# An antibody Fv against the FliG C-terminal domain

The target, a FliG C-terminal domain-containing protein from Pseudomonadota: KLAPLPENLVDVDDRSIQRLLQEVDSESLLIALKGAEQPLREKFLRNMSQRAADILRDDLANRGPVRLSQVENEQKAILLIVRRLAETGEMVIGSGEDTYV

The starting Fv: VH: EVQLVESGGGLVKPGGSLRLSCAASGFNFGQQSMHWVRQAPGKGLEWVSSISGRTGKTYYADSVKGRFTISRDNSGNSLFLQMNSLRVEDTAVYYCARALNDGRFYLGPYLLDNWGQGTLVTVSS VL: QSVLTQTPSASGTPGQRVTISCSGSRSNIGRNFVYWFQQFPGAAPQLLIYRNNERPSGVPARFSGSKSDTSASLAISGLRSEDEAHYYCAADDDSLGDAVFGGGTKVTVL

The predicted pose of the binder on its target:
């Protein structure tokens, strides 16, 4: 996979991100977000309670260096969960903007 | 053998102050988030305040913000609730509770798995 | 008024199944795990169900939890006289920054 986490997750609706967060364990999320750019980090943080987001921000600041291979592995694990949730209709991925005619 | 023992409750007039204590034993107190939850007589449970074990940040219900202060002494395994400007509606049994974070999820992993016996606070003229 | 809405009472005879509902919103049950607590008269609450449907060690399998959208449910199958207690649901609430509770359900065993 070319991108660590697809930038289209920034564009996924908040409800879908909230559903994803219920499936992703803390270590996988932490390591995956260490390799993510700020807009994607904020997307996840914005979809958490203030208390959970405070803990994640603290973990991100205090976690030491992580290997790129570990970051890539955890990001792949998250993308597998995203695929699974999309296949079941629990997430909406891509250009799923509703247009009624 | 997790034990939480509250103390410091009693009768106080409106506008008065009390300081509640919770002595903890049987676990690594400094790493655990701790909570105060209260229950007015004949009523349900109401979360009051919490303090994070990781960050030390404090959180308060709107009904007590500015009047109550949660704190902890990790070397003494103690949790505190300083209650100022008490009102009749603060009358309740106050419980301290441990929020066990098993580390698996960021979303609400806080298991209030151990509660103290409670200490009664009565605010009355 | 509690943030989460529970049925105020439920009853059954020994052996029956009793179901307790808990209604919330997207900011709490919709986004976050649901917990259930059992409280006997004169005692502190005890954790009964965590993360929607998981049981701590020592909690019998006849207690089960479920969640759909913004609502949660606790079922007690094979009701026994010792199940007579108050039951509270709880979840974190993203807008309030910490846990919110239901108003409680008194279960009576007839």
């Amino acid at each position: 996979k070319l991108a660590p986490l697809p930038e289209n997750l920034v564009d996924v609706d908040d409800r879908s991100i909230q559903r994803l967060l219920q499936e992703v364990d803390s270590e996988s999320l932490l390591i995956a977000l260490k390799g993510a750019e700020q807009p994607l980090r904020e997307k996840f943080l914005r979809n958490m309670s203030q208390r959970a987001a405070d803990i994640l921000r603290d973990d991100l600041a205090n976690r030491g260096p992580v290997r790129l291979s570990q970051v890539e592995n955890e990001q792949k694990a998250i993308l597998l969960i995203v695929r699974r949730l999309a296949e079941t209709g629990e997430m909406v991925i891509g250009s799923g903007e509703d247009t009624y005619v | 053998e997790v034990q939480l023992v509250e103390s410091g409750g009693g009768l106080v007039k409106p506008g008065g102050s009390l300081r509640l204590s919770c002595a903890a034993s049987g676990f690594n107190f400094g790493q655990q988030s701790m909570h105060w939850v209260r229950q007015a007589p004949g009523k349900g449970l109401e979360w009051v305040s919490s303090i994070s074990g990781r960050t030390g940040k404090t959180y308060y219900a709107d009904s007590v913000k500015g009047r109550f202060t949660i704190s902890r002494d990790n070397s003494g395994n103690s949790l505190f609730l300083q209650m100022n400007s008490l009102r009749v509606e603060d009358t309740a049994v106050y419980y301290c509770a441990r929020a066990l974070n098993d580390g698996r999820f960021y979303l609400g992993p806080y298991l209030l798995d151990n509660w103290g016996q409670g200490t009664l606070v009565t605010v009355s003229s | 008024q509690s943030v989460l809405t529970q049925t105020p009472s439920a009853s059954g005879t020994p052996g029956q199944r009793v179901t307790i509902s808990c209604s919330g919103s997207r900011s709490n049950i919709g986004r976050n795990f649901v917990y259930w607590f059992q409280q006997f008269p004169g005692a502190a609450p005890q954790l009964l169900i965590y993360r929607n449907n998981e049981r701590p060690s020592g909690v019998p399998a006849r207690f089960s939890g479920s969640k759909s959208d913004t609502s949660a449910s606790l079922a007690i199958s094979g009701l026994r006289s010792e199940d007579e207690a108050h039951y509270y649901c709880a979840a974190d609430d993203d807008s309030l920054g910490d846990a919110v509770f239901g108003g409680g359900t008194k279960v009576t065993v007839l």

The site is mostly helical, formed by target residues Arg15 to Leu30 and Asn47 to Asn62. Hydrophobic Leu21, Met48, Ile55 and Leu56 lie among charged residues, including Arg15, Arg51, Asp54, Asp58 and Asp59. Antibody residues are marked VH or VL and numbered sequentially along each chain; all others belong to the target. Every structure and outcome here is computed, and none is measured.

## CDR-H3 and the neighbouring CDR-L1

The first design has phenylalanine in place of VH Tyr59, isoleucine in place of VH Tyr106 and alanine in place of VL Gly30. It ranks far worse than the start, with no reliable pose. The tyrosines hydrogen-bonded to Asp54 and Asp59 respectively, which neither new side chain can do, though the blame cannot be apportioned.

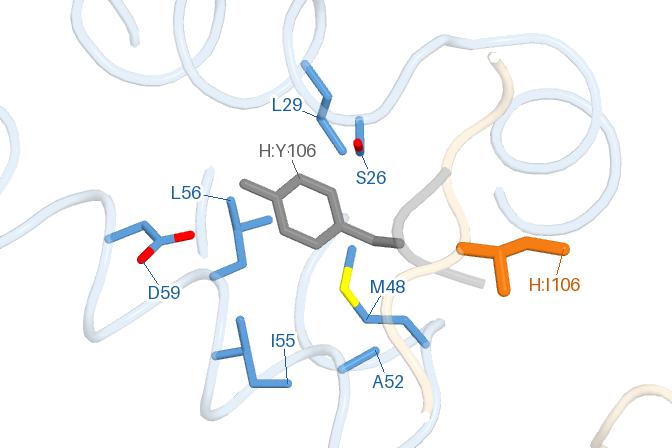
Isoleucine in place of VH Tyr106 near Met48, Ile55 and Asp59, with the old side chain gray, the new orange and target residues blue. Dashes in these pictures mark polar contacts in a single prediction; some don't hold up in repeat predictions, and the text doesn't count them.

With glutamine in place of VL Arg26, the design ranks worse and cannot be placed confidently. The arginine lay against the like-charged Arg15, so removing it might have been expected to help. The contacts do not explain this result.

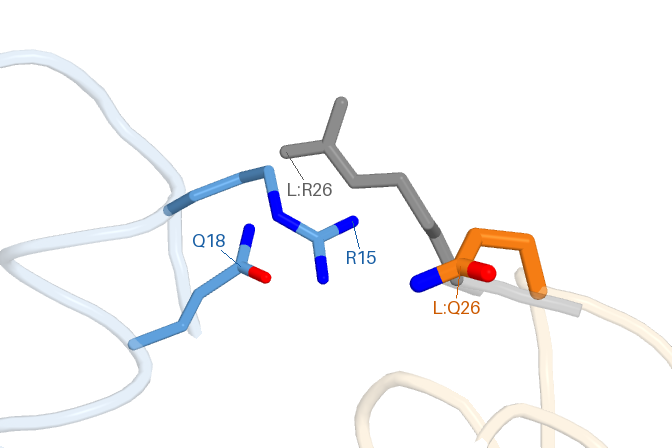
Glutamine in place of VL Arg26, with Arg15 and Gln18.

The next design has arginine in place of VH Ser52, glutamate in place of VH Ala99, serine in place of VH Leu107 and phenylalanine in place of VL Asn32. It ranks better and becomes the running best. Previously idle positions now engage: VH Arg52 packs on Ile55 and pairs with Asp58, VH Glu99 pairs with Arg51, and VL Phe32 covers Met48 and Ser49. Together they apparently outweigh the leucine's lost packing on Leu21, Gln22 and Met48.

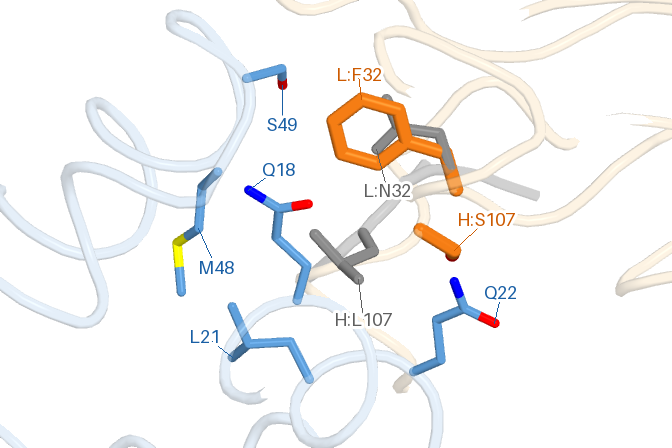
Serine in place of VH Leu107 and phenylalanine in place of VL Asn32, with Leu21, Gln22, Met48 and Ser49.

Aspartate in place of VH Arg52, proline in place of VH Phe105 and asparagine in place of VL Phe32 together rank worse. The Asp58 salt bridge goes, as does the VL ring on Met48. Proline keeps neither the phenylalanine's packing on Ile55 nor its backbone hydrogen bond to Ser26. Any of these losses could matter.

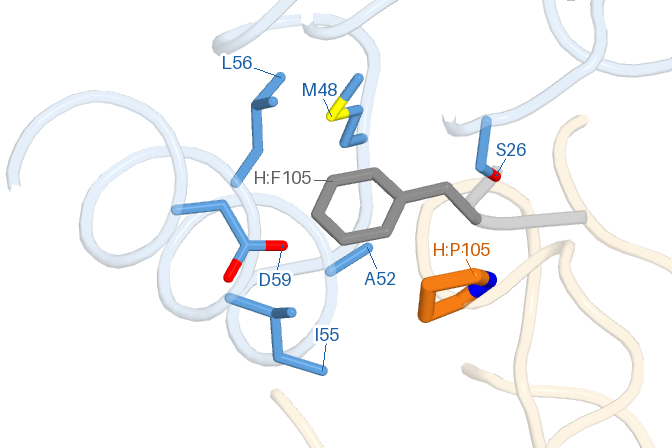
Proline in place of VH Phe105, with Ser26, Met48 and Ile55.

Glutamine in place of VH Tyr106 also ranks worse. The side chain leaves Met48 for Leu21 and Gln22, and VH Gly103 and VH Phe105 lose backbone hydrogen bonds to Ser26. The ring may help seat the whole loop.

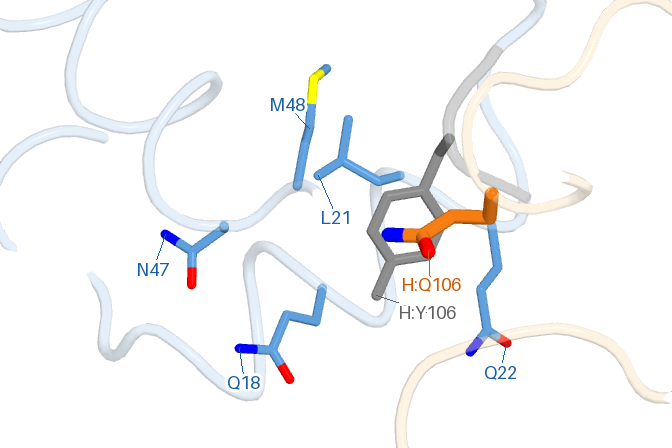
Glutamine in place of VH Tyr106, with Leu21, Gln22 and Met48.

A design with tyrosine in place of VH Phe105, aspartate in place of VL Gly30 and glutamine in place of VL Arg31 ranks better, and all three carry forward. Where phenylalanine touched Ser26 and Ile55, tyrosine also reaches Met48 and Leu56 and hydrogen-bonds to Asp59, suiting a greasy patch with an acidic edge. VL Asp30 forms a salt bridge with Arg15, while VL Gln31 gives up Asn47 and hydrogen-bonds to Gln18. The credit belongs to the set.

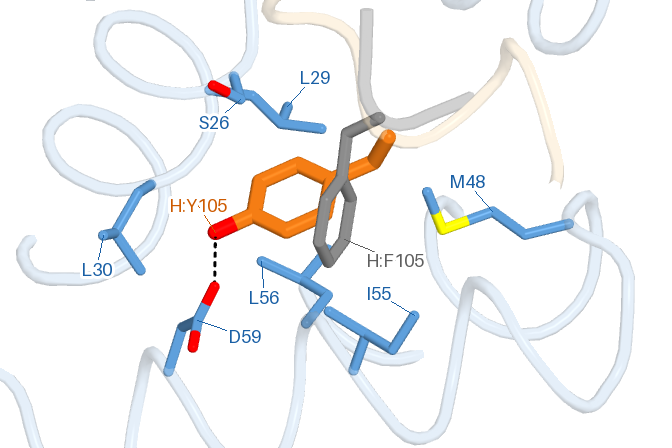
Tyrosine in place of VH Phe105, with Ser26, Met48, Ile55, Leu56 and Asp59.

## CDR-L3 and the tip of CDR-H3

Now come glutamine in place of VH Arg104, methionine in place of VL Phe33, leucine in place of VL Asp92 and glutamate in place of VL Gly97. The design ranks far worse than the running best, and its pose is uncertain. The first two positions contacted Gln22, and the others hydrogen-bonded to Ser49 and Arg51. No single cause can be identified.

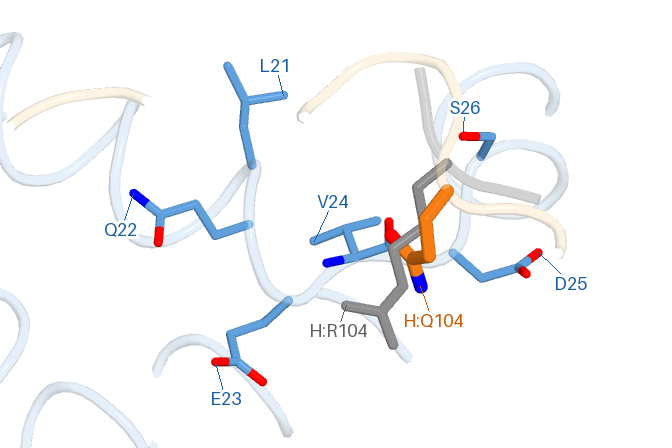
Glutamine in place of VH Arg104, with Gln22, Glu23 and Asp25.

With glycine in place of VH Tyr105, aspartate in place of VH Tyr106 and arginine in place of VL Asp98, the design ranks far worse and yields no trustworthy complex. This removes the ring on Met48, Ile55 and Leu56 and the ring now on Gln18, Leu21 and Gln22, probably stripping out the interface's core. The arginine may also repel nearby Arg51.

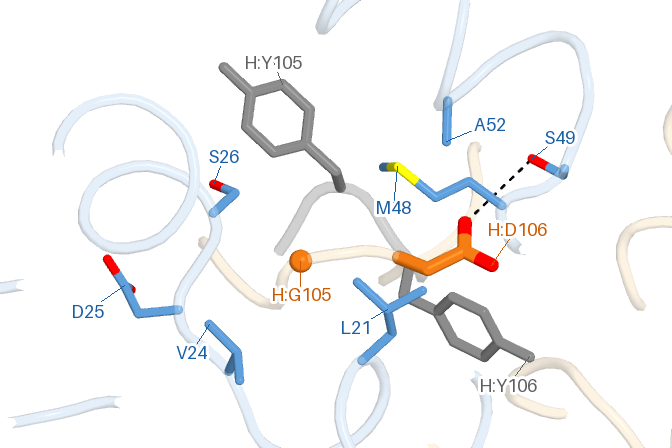
Glycine in place of VH Tyr105 and aspartate in place of VH Tyr106, with Leu21, Ser26 and Met48.

Serine in place of VL Asp92 ranks worse. The aspartate hydrogen-bonded to Ser49, which the shorter, neutral serine only grazes. That bond seems useful in this setting.

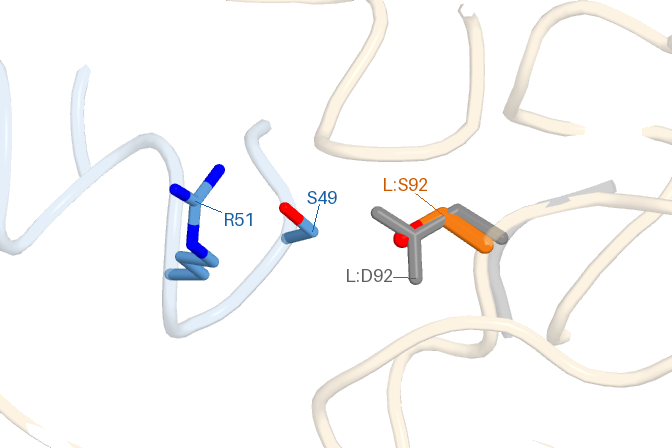
Serine in place of VL Asp92, with Ser49 and Arg51.

Next are aspartate in place of VH Arg52, serine in place of VH Tyr105, arginine in place of VL Gln31 and aspartate in place of VL Phe33. This design ranks worse, and the Fv shifts. VH Asp52 pairs with Arg51, but the arginine's bridges to Asp58 and Asp59 are gone. VH Ser105 and VL Asp33 make little contact, and VL Arg31 returns to Asn47. VH Tyr106 moves onto Ser26, Leu29 and Met48, apparently without making up the loss.

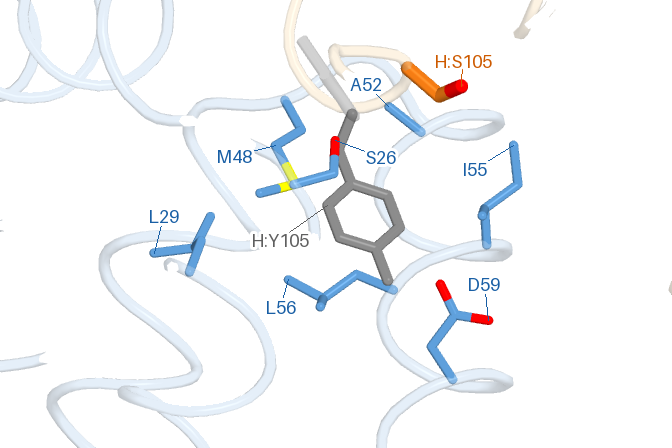
Serine in place of VH Tyr105, with Ser26, Met48, Ile55 and Asp59.

Lysine in place of VH Arg104 ranks better, giving a new running best. Arginine hydrogen-bonded to the Gln22 backbone; lysine bonds to the Glu23 backbone and forms a salt bridge with Asp25, while its own backbone bonds to Ser26. VL Asp98 also gains a bridge to Arg51. The charge is unchanged, so the advantage probably lies in how the compact amine fits this acidic turn.

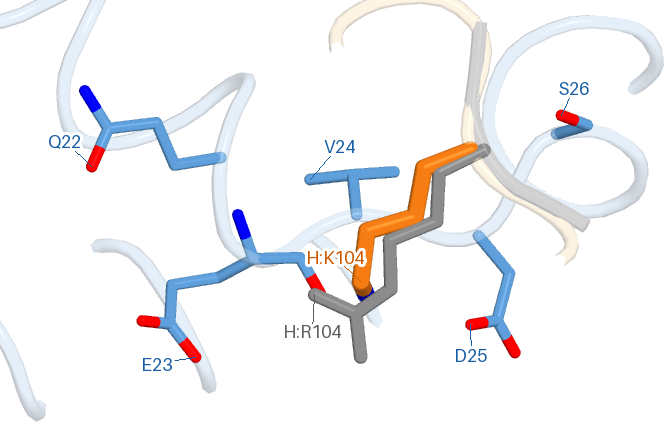
Lysine in place of VH Arg104, with Gln22, Glu23, Asp25 and Ser26.

## The heavy-chain loops and the acidic helix

Another design has histidine in place of VH Arg52, arginine in place of VH Lys57, asparagine in place of VH Tyr105 and lysine in place of VL Asp30. It ranks far worse, with an altered pose. The salt bridges these positions made to Asp59, Asp54 and Arg15 disappear, though VH Arg57 keeps the one to Asp58. VH Asn105 turns toward Leu21, Gln22 and Val24, leaving the hydrophobic patch. The damage is plausibly cumulative.

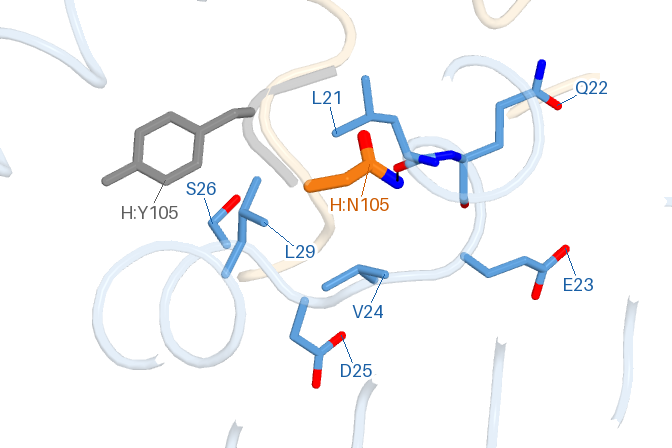
Asparagine in place of VH Tyr105, with Leu21, Gln22, Val24 and Ser26.

With glutamine in place of VH Arg52, isoleucine in place of VH Arg54, alanine in place of VH Gly103 and serine in place of VL Asp92, the design ranks about the same and is not retained. Alanine preserves the backbone bonds to Ser26, and VH Arg54 had scarcely touched Asp59. The bridge from VH Arg52 to Asp59 and the VL bond to Ser49 are lost, perhaps offset by VH Glu99 pairing with Arg51 and VH Thr55 packing on Asp58. Neither lost contact looks indispensable.

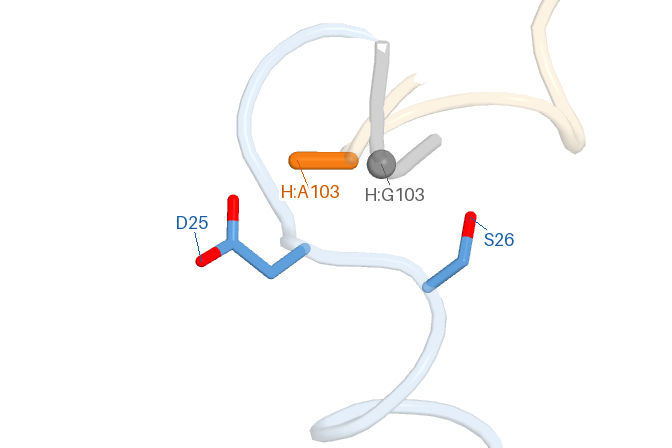
Alanine in place of VH Gly103, with Asp25 and Ser26.

Threonine in place of VH Asn28 leaves the ranking essentially level, and the running best stands. Neither residue makes steady contact with the target from this CDR-H1 position.

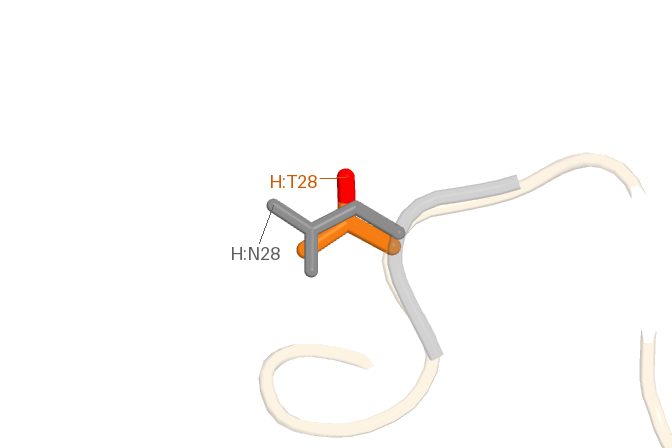
Threonine in place of VH Asn28, with no target residue close enough to draw.

With phenylalanine in place of VH Gly103, the design ranks worse. Its backbone still bonds to Ser26, but the main-chain pairing with that residue is lost, along with the bridge from VH Lys104 to Asp25. Since alanine preserved the pairing, the likely trouble is bulk.

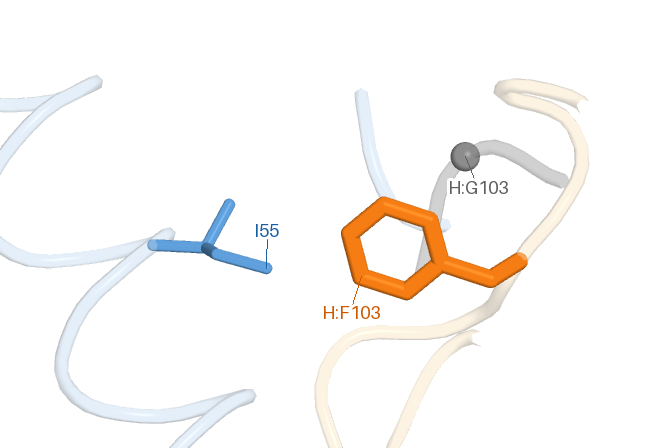
Phenylalanine in place of VH Gly103, with Ile55 and the old binder laid onto the new pose.

Phenylalanine in place of VH Tyr105 ranks worse, a result that isolates the hydroxyl. The ring retains Ser26 and Ile55 but loses Met48, Leu56 and the hydrogen bond to Asp59, while VH Tyr106 slips off Gln18 and Leu21. That bond probably holds the ring across the patch.

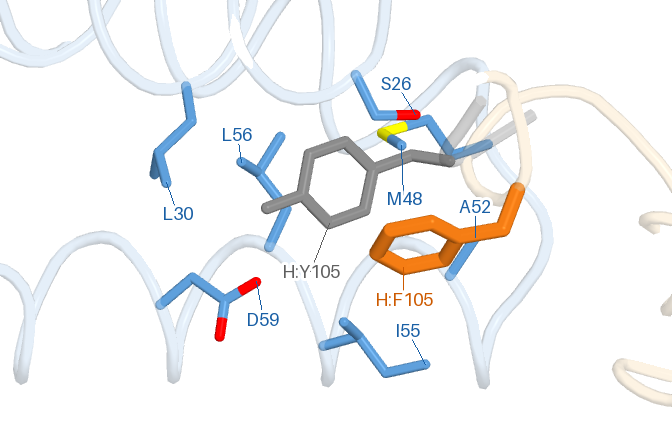
Phenylalanine in place of VH Tyr105, with Ser26, Met48, Ile55, Leu56 and Asp59.

The design with lysine in place of VH Arg54 ranks better and takes over as the running best. Arginine only brushed Asp59, whereas lysine packs against it and forms a salt bridge. Asp58 loses its bridge from VH Lys57 but gains one from VH Arg52 and a hydrogen bond from VH Thr55. CDR-H2 appears to fit the acidic helix more closely.

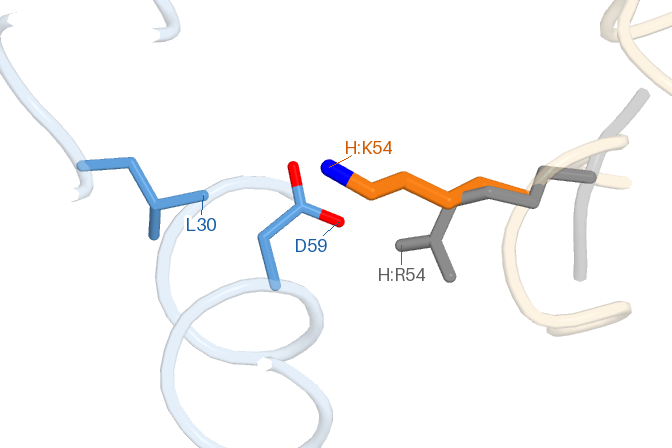
Lysine in place of VH Arg54, with Leu30 and Asp59.

Isoleucine in place of VH Tyr106, this time alone, ranks worse. It keeps Leu21 and Gln22 but loses Gln18 and Met48. As with glutamine, the smaller side chain seems unable to supply the ring's reach to Met48.

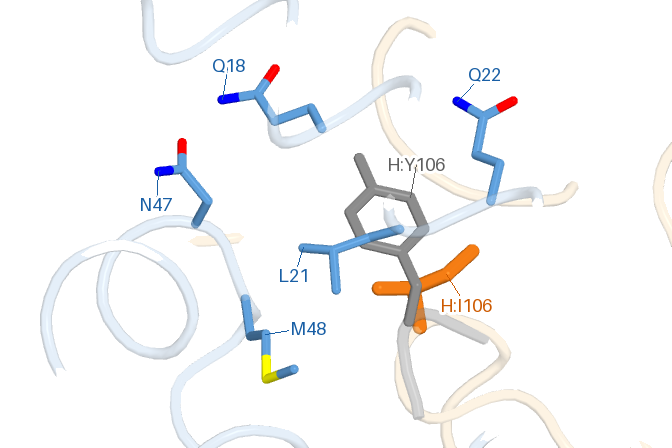
Isoleucine in place of VH Tyr106, with Gln18, Leu21, Gln22 and Met48.

## The whole interface

The best design overall is the one that introduced VH Lys54. It ranks far better than the start and has a confidently predicted interface. It also carries VH Arg52, Glu99, Lys104, Tyr105 and Ser107, and VL Asp30, Gln31 and Phe32.

Its sequence: VH: EVQLVESGGGLVKPGGSLRLSCAASGFNFGQQSMHWVRQAPGKGLEWVSSIRGKTGKTYYADSVKGRFTISRDNSGNSLFLQMNSLRVEDTAVYYCARELNDGKYYSGPYLLDNWGQGTLVTVSS VL: QSVLTQTPSASGTPGQRVTISCSGSRSNIDQFFVYWFQQFPGAAPQLLIYRNNERPSGVPARFSGSKSDTSASLAISGLRSEDEAHYYCAADDDSLGDAVFGGGTKVTVL

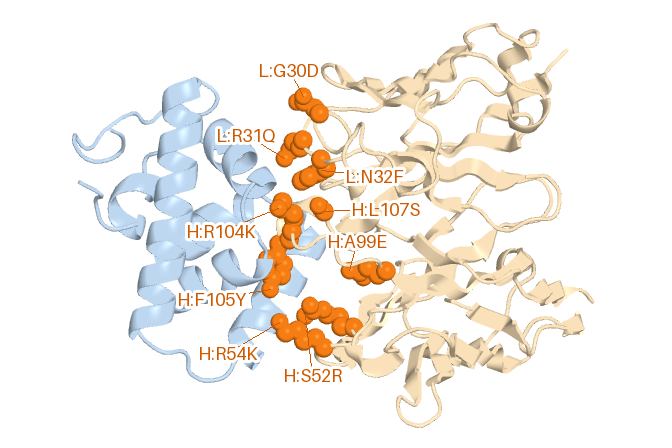
The final complex, with the target pale blue, the binder pale orange and side chains that differ from the start as orange spheres.

The predictions favor two tyrosines at the centre. VH Tyr105 covers Met48, Ile55 and Leu56 with its hydroxyl on Asp59, and VH Tyr106 spans Gln18, Leu21, Gln22 and Met48. Beside them, a small residue at VH 103 preserves backbone pairing with Ser26.

Around this core, the models prefer complementary charge: lysine at VH 104 for Asp25, lysine at VH 54 for Asp59, and aspartate at VL 92 to hydrogen-bond with Ser49. VH Arg52 and Lys57 on the acidic helix, VL Asp30 and Asp98 against Arg15 and Arg51, and VL Phe32 on Met48 fit the pattern, though none was varied alone.

The predictions argue against shrinking either central tyrosine, removing the hydroxyl at VH 105, adding bulk at VH 103 or putting glutamine in place of VL Arg26. Less certainly, they also disfavor reversing the charges that face Arg15, Arg51 and the acidic helix.